Q: The target is a DUF7352 domain-containing protein from Oceanospirillaceae: MKAIHKYRLEASESLSILHLRQGFRIVRFEYLVAERGLFLWVEEPLRADIPQVEVAFKVALTGKPVAMHYEYRDTALDPFGGEGYHLYQVKEKAAYQALQPAA

The starting design is an 80-residue minibinder: QARLRRQARRLERQLARLYGPEVGQSLMRIFDRGDADKLDYFRDRLSELVRSAPAPSREERRVLRRFKRFHREAVRLFRQ

Predicted starting complex, target first:
Amino acid sequence: MKAIHKYRLEASESLSILHLRQGFRIVRFEYLVAERGLFLWVEEPLRADIPQVEVAFKVALTGKPVAMHYEYRDTALDPFGGEGYHLYQVKEKAAYQALQPAA
Amino acid sequence: QARLRRQARRLERQLARLYGPEVGQSLMRIFDRGDADKLDYFRDRLSELVRSAPAPSREERRVLRRFKRFHREAVRLFRQ
């Protein structure tokens, strides 16, 4: 069995850390005016024997740099500014390099 | 103008209380960039939000009025 869970994130200089079941899938990232914030919907396995892993996210405004090994996931539009909030998952540098052609 | 920036700061705090800190931060970025077109967008989105609510609060109606006065002065400055 699996379900979609909702998590609040912040657009800050710091990383956002979530504890998610292994095998999770990111579904949607949006600003909810009624709830006054940025939210992430994640599909997760419901089995207790599936471990939780620590997952780091960075929310970056349009034009703000992120490390090359961060992996893009989704974008939420600014409800009043028209500016994008871009969601990246922090991946280990070694995992990123394994996906690239050899130099 | 210093006076206009003080008005923007007051609006930032009100909007953050009502709609979240990101909305207030966005207003200040738009103002500090002098971006009249984005300030028009902000006014339109705020107006739609307040006017689409079935019963907007007194504070919501007040912030929209204050924003419209602020907007008129700010875009006059940015577009000269």

How does it sit?

A: Nothing here has been made or tested; structures and binding outcomes alike are computed. Binder Y19, V23, Y41, F42, R45 and L49 gather around the target's loop residue F80. Binder helix 2 lies against target Y31, L38 and Y85, and forms salt bridges with target D78 and E83.

Q: Binder R29 touches target L61 and pairs with D78 and E83, while binder F42 rests on target F80. How does R29W+F42W compare with the start?

A: It probably underperforms, and its placement is uncertain. Lost salt bridges or added bulk could be responsible.

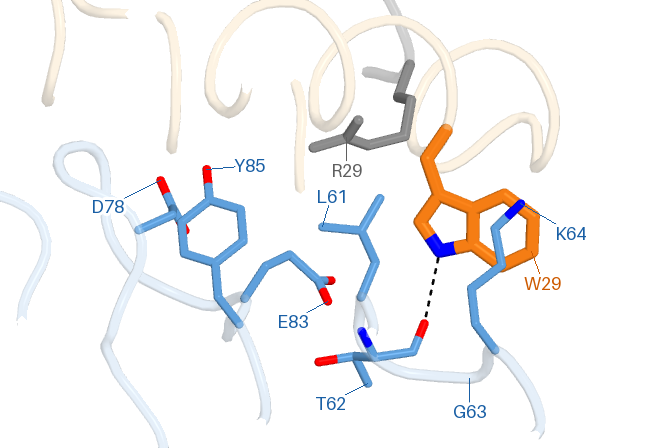
R29W near target L61, D78 and E83, with the old side chain gray, the new one orange and target residues blue. Dashes in these pictures mark polar contacts in a single prediction; the description keeps to bonds found in a majority of the models.

Q: L18M+R29E changes that arginine along with binder L18, whose backbone hydrogen-bonds to target R36. Is it a gain-of-binding mutant?

A: No, a large loss is predicted, with no reliable pose. Glutamate may be repelled by target D78 and E83, though L18M could contribute.

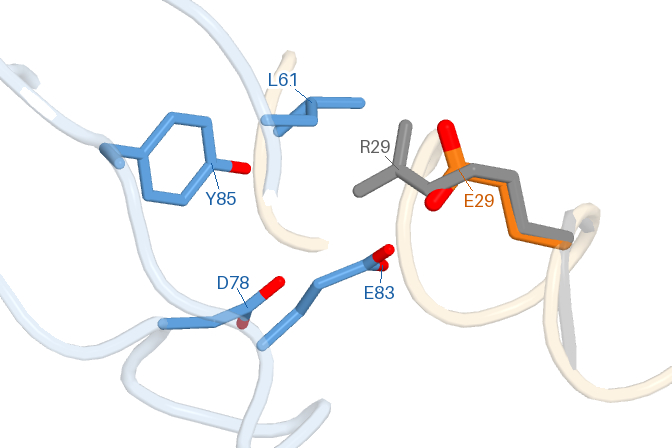
R29E overlaid on the earlier pose, near target L61, D78 and E83.

Q: Binder A2 has no steady contact, and L49 touches target V33 and F80. Is binding better with A2R+L49F?

A: No, it is predicted to be far worse, without a settled pose. Phenylalanine may crowd that hydrophobic patch, but neither edit is isolated.

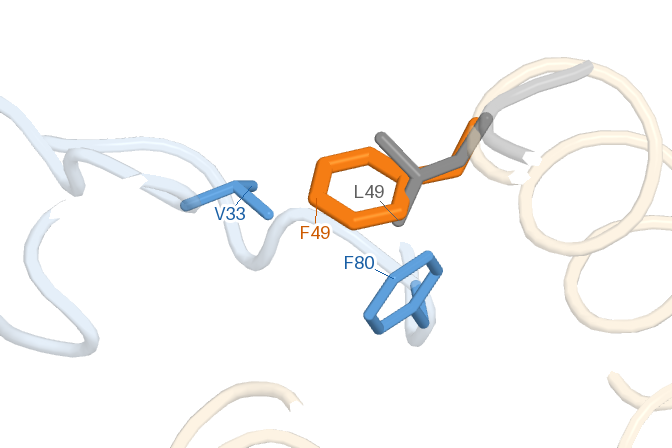
L49F overlaid on the earlier pose, near target V33 and F80.

Q: Binder G20, in a loop, grazes target Y31 and R36. How does G20E fare?

A: It probably underperforms the running best, and docks uncertainly. This turn may need glycine's small size or backbone freedom.

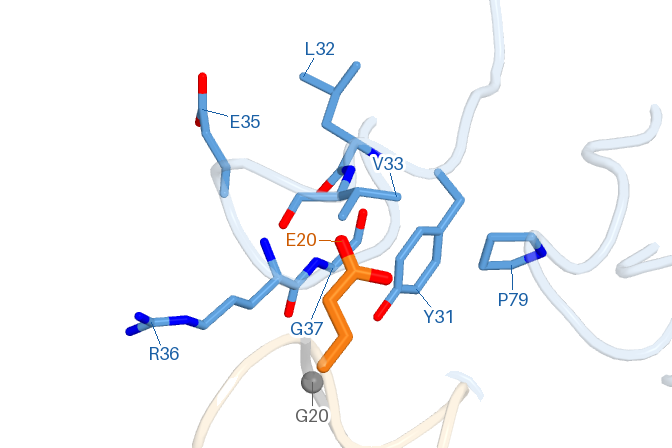
G20E overlaid on the earlier pose, near target Y31 and R36.

Q: Binder Y19 lies against target F80, and its backbone hydrogen-bonds to target Y31. Does Y19Q gain binding?

A: No, it is expected to lose binding, and its pose is unclear. Polar glutamine probably covers F80 less well than an aromatic ring.

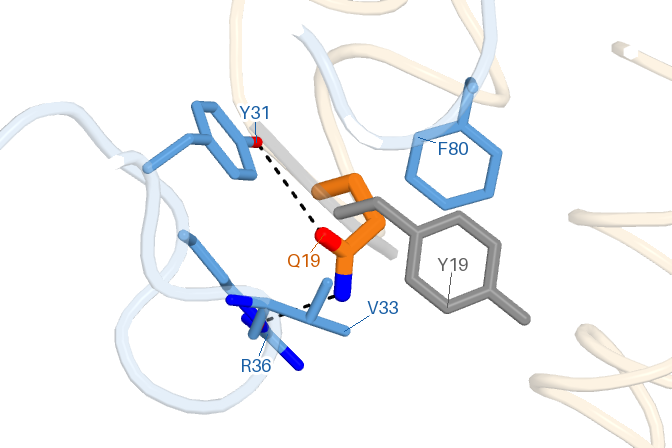
Y19Q near target Y31, V33, R36 and F80.

Q: Does F42L, replacing another binder ring on target F80, improve binding?

A: No, the prediction is worse, with no dependable placement. Leucine is hydrophobic too, so the ring's size or flat face seems to matter.

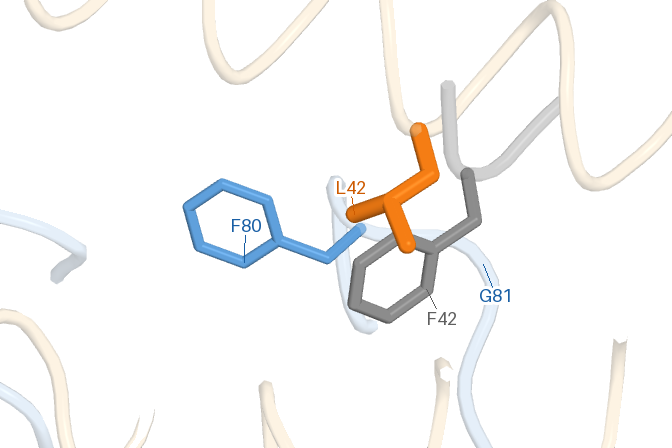
F42L near target F80 and G81.

Q: Binder L18 bonds to target R36 through its backbone, and Y41 touches target F80 and G81. How does L18E+Y41E compare?

A: It probably outperforms the start, and becomes the running best. E18 keeps the backbone bond, while E41 only brushes the loop. Binder R17 gains a backbone bond to R36, and binder L46 reaches F80. An acid near R36 may help, but the edits share the credit.

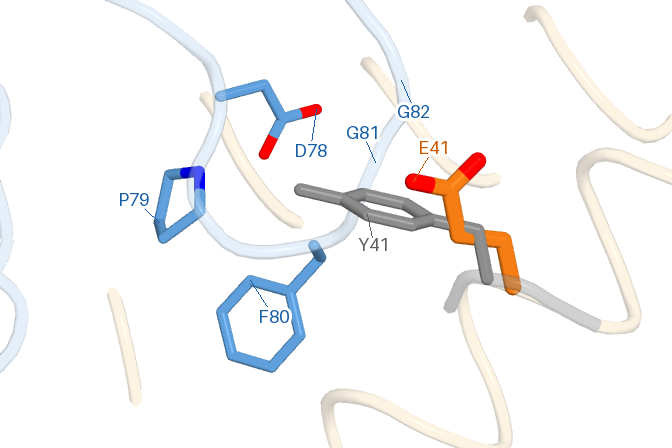
Y41E beside the target loop from D78 to G82.

Q: Binder S47, in helix 3, has no steady target contact. Is S47T a gain?

A: No, a large loss is predicted, and the pose becomes unreliable. Contacts don't explain this; threonine's branching might disturb the helix.

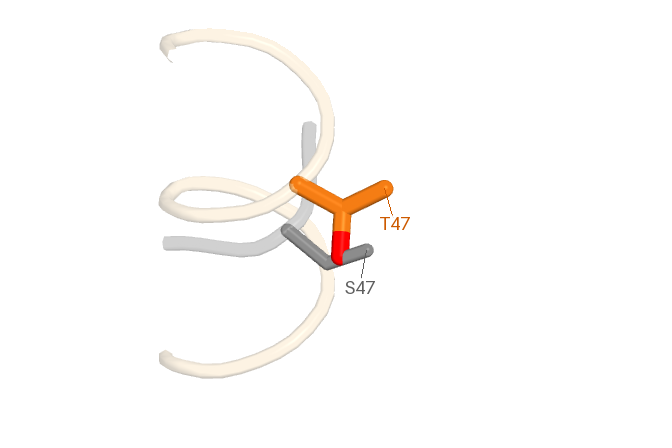
S47T, with no target residue close enough to draw.

Q: Binder E41 skims target F80 and G81. Is binding better with E41S?

A: No, it is modelled as worse. Serine only grazes F80. Such faint contacts explain little, though glutamate generally suits a helix better.

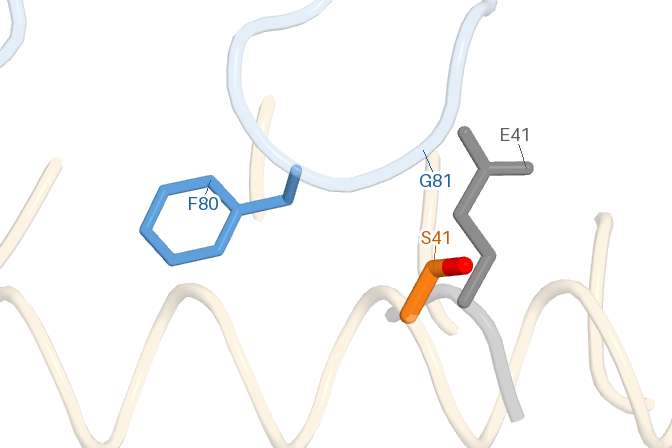
E41S near target F80 and G81.

Q: Binder R29 now touches target L61, pairs with E83 and hydrogen-bonds to Y85; binder F42 still meets F80. How does R29A+F42Y fare?

A: It probably falls far below the running best, with no trustworthy pose. Alanine cannot make those polar bonds, and tyrosine's hydroxyl may fit poorly. Either could be responsible.

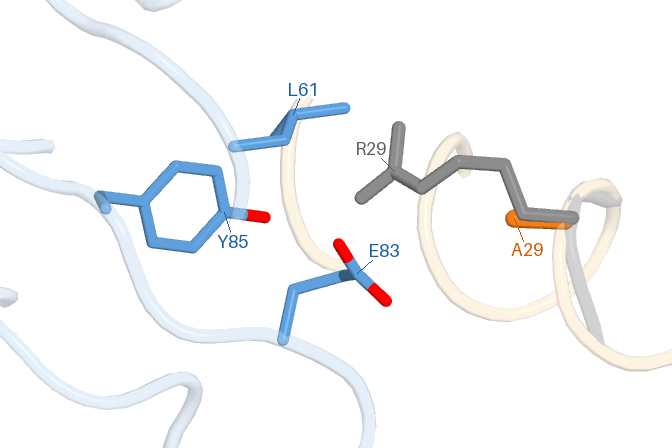
R29A overlaid on the earlier pose, near target L61, E83 and Y85.

Q: The backbones of binder R17 and Y19 bond to target R36 and Y31 respectively, and Y19 covers target V33 and F80. Does R17Q+Y19M gain binding?

A: No, a loss is predicted, although all those contacts persist. Methionine may fit less snugly than the ring, or R17's charge may matter.

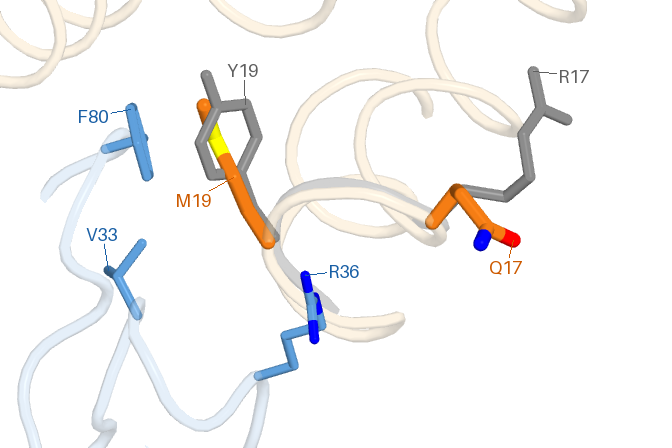
R17Q and Y19M near target V33, R36 and F80.

Q: Binder E22 lies against target Y31, L38 and Y85, and binder S26 hydrogen-bonds to target D78. Is binding better with E22L+S26N?

A: Yes, it is predicted to be better, and both edits carry forward. L22 keeps those neighbours, adds target A11 and makes a backbone bond to Y85. N26 keeps the D78 bond, touches E83 and bonds to G81's backbone. Binder V23 and K38 reach target P79 and G82 respectively, while binder R29 loses its Y85 bond. Leucine plausibly suits the hydrophobic pocket and asparagine the polar loop, though their shares are unknown.

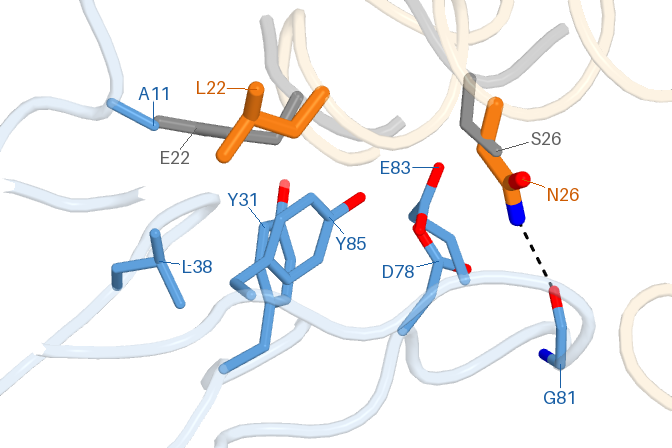
E22L and S26N among target A11, Y31, L38, D78, G81, E83 and Y85.

Q: Y19G+F42L replaces two binder rings on target F80, with Y19 also meeting target Y31 and V33. How does it compare?

A: It probably underperforms by a wide margin, and finds no clear pose. Much of F80's cover is likely gone, and glycine may loosen helix 1.

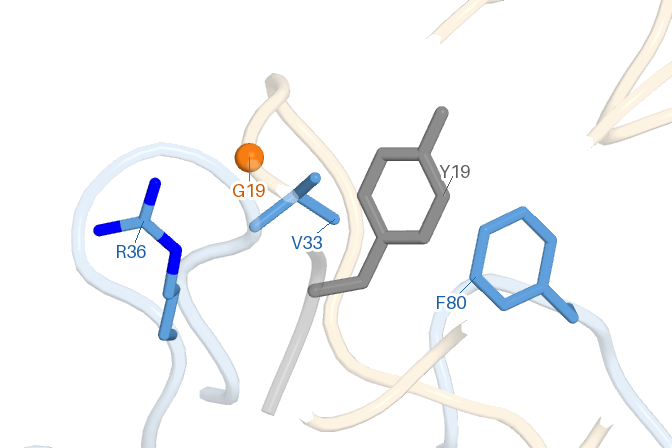
Y19G overlaid on the earlier pose, near target V33, R36 and F80.

Q: Binder E12, in helix 1, makes no lasting target contact. Is E12A a gain?

A: No, the computed loss is large and the placement doubtful. The interface offers no explanation; E12 might stabilize the binder by pairing with nearby arginines.

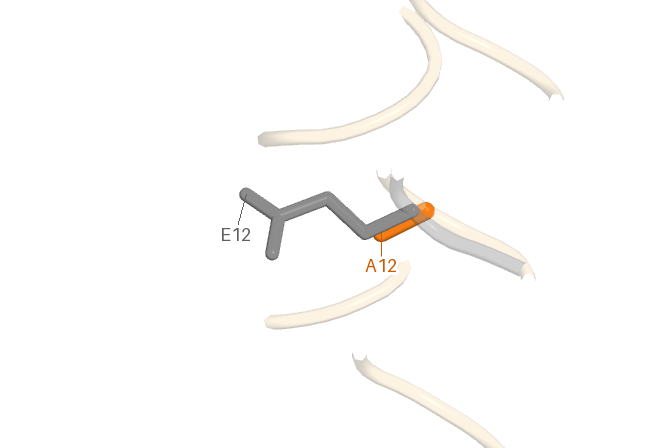
E12A overlaid on the earlier pose, with no target residue close enough to draw.

Q: Binder L22 nestles among target A11, Y31, L38 and Y85. Does L22V bind better?

A: No, it is expected to be far worse, with an uncertain pose. Valine is probably too short for the pocket, and is less comfortable in a helix.

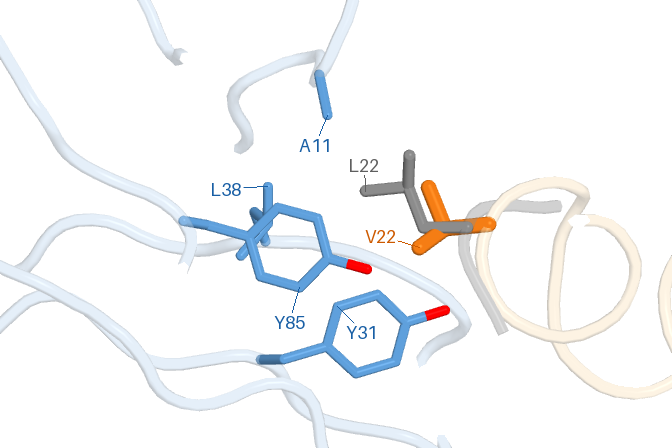
L22V near target A11, Y31, L38 and Y85.

Q: Binder E60, in helix 4, has no steady target contact. How does E60A fare?

A: It probably outperforms the running best by a wide margin, and takes its place. A60 makes no steady contact either. Binder R45 trades its bond to target P79's backbone for contact with G81, and binder R29 loses some packing against target E83. These shifts don't explain the gain, which may come from the binder's fold or charge.

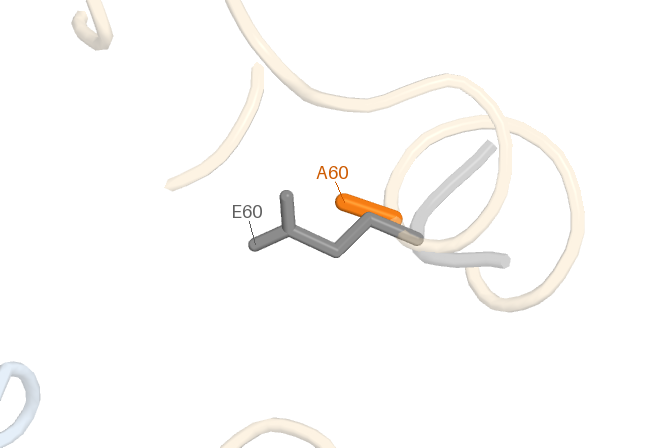
E60A, with no target residue close enough to draw.

Q: Binder L22 fills its pocket, and E41 brushes target F80, G81 and G82. Does L22E+E41Y, restoring both starting residues, gain binding?

A: No, a large loss is predicted. E22 loses target A11, while Y41 bonds to target D78 and presses against D78, F80 and G81. Binder N26 loses its D78 packing and G81 bond, and binder K38 loses G82. Tyrosine may displace N26, and the pocket may disfavor a charge; the two effects aren't separated.

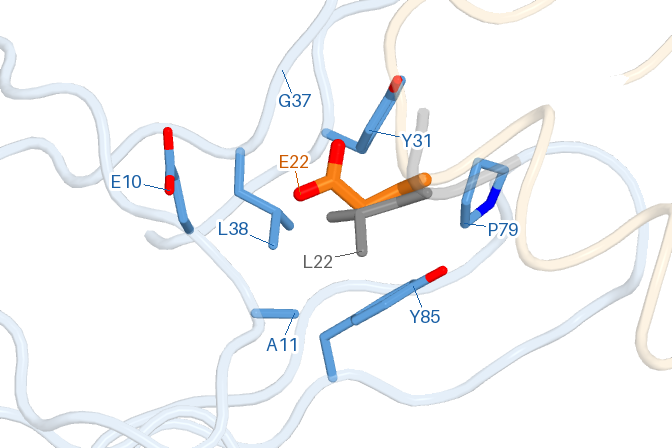
L22E near target A11, Y31, L38 and Y85.

Q: Which design comes out best?

A: The one carrying L18E+E22L+S26N+Y41E+E60A, predicted to bind far better than the start, with a confidently modelled interface: QARLRRQARRLERQLAREYGPLVGQNLMRIFDRGDADKLDEFRDRLSELVRSAPAPSREARRVLRRFKRFHREAVRLFRQ

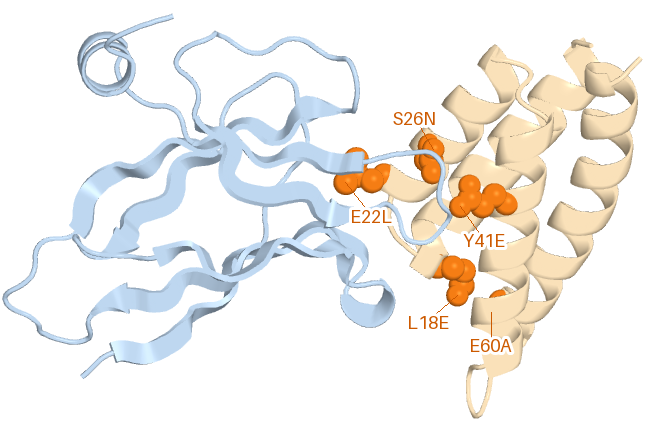
The final complex, with the target pale blue, the binder pale orange and the changed side chains as orange spheres.

Q: What does this target want from a binder?

A: The predictions favor a hydrophobic cradle for target F80, formed by aromatic binder Y19 and F42 with V23, L46, L49 and the long side chain of R45. They favor leucine at binder 22 for the pocket of target A11, Y31, L38 and Y85. Along the acidic loop, they favor a hydrogen-bonding asparagine at binder 26 and arginine at 29, facing target D78 and E83, although neither position is changed alone. The backbone of binder 17 to 19 holds target R36 and Y31, and glycine is preferred at 20.

They disfavor replacing the rings at binder 19 and 42, valine at 22, and serine in place of glutamate at 41. Paired edits also caution against losing R29 or enlarging L49. Away from the interface, they favor keeping binder E12 and S47 and placing alanine at 60, so residues without steady target contacts cannot be assumed free to change.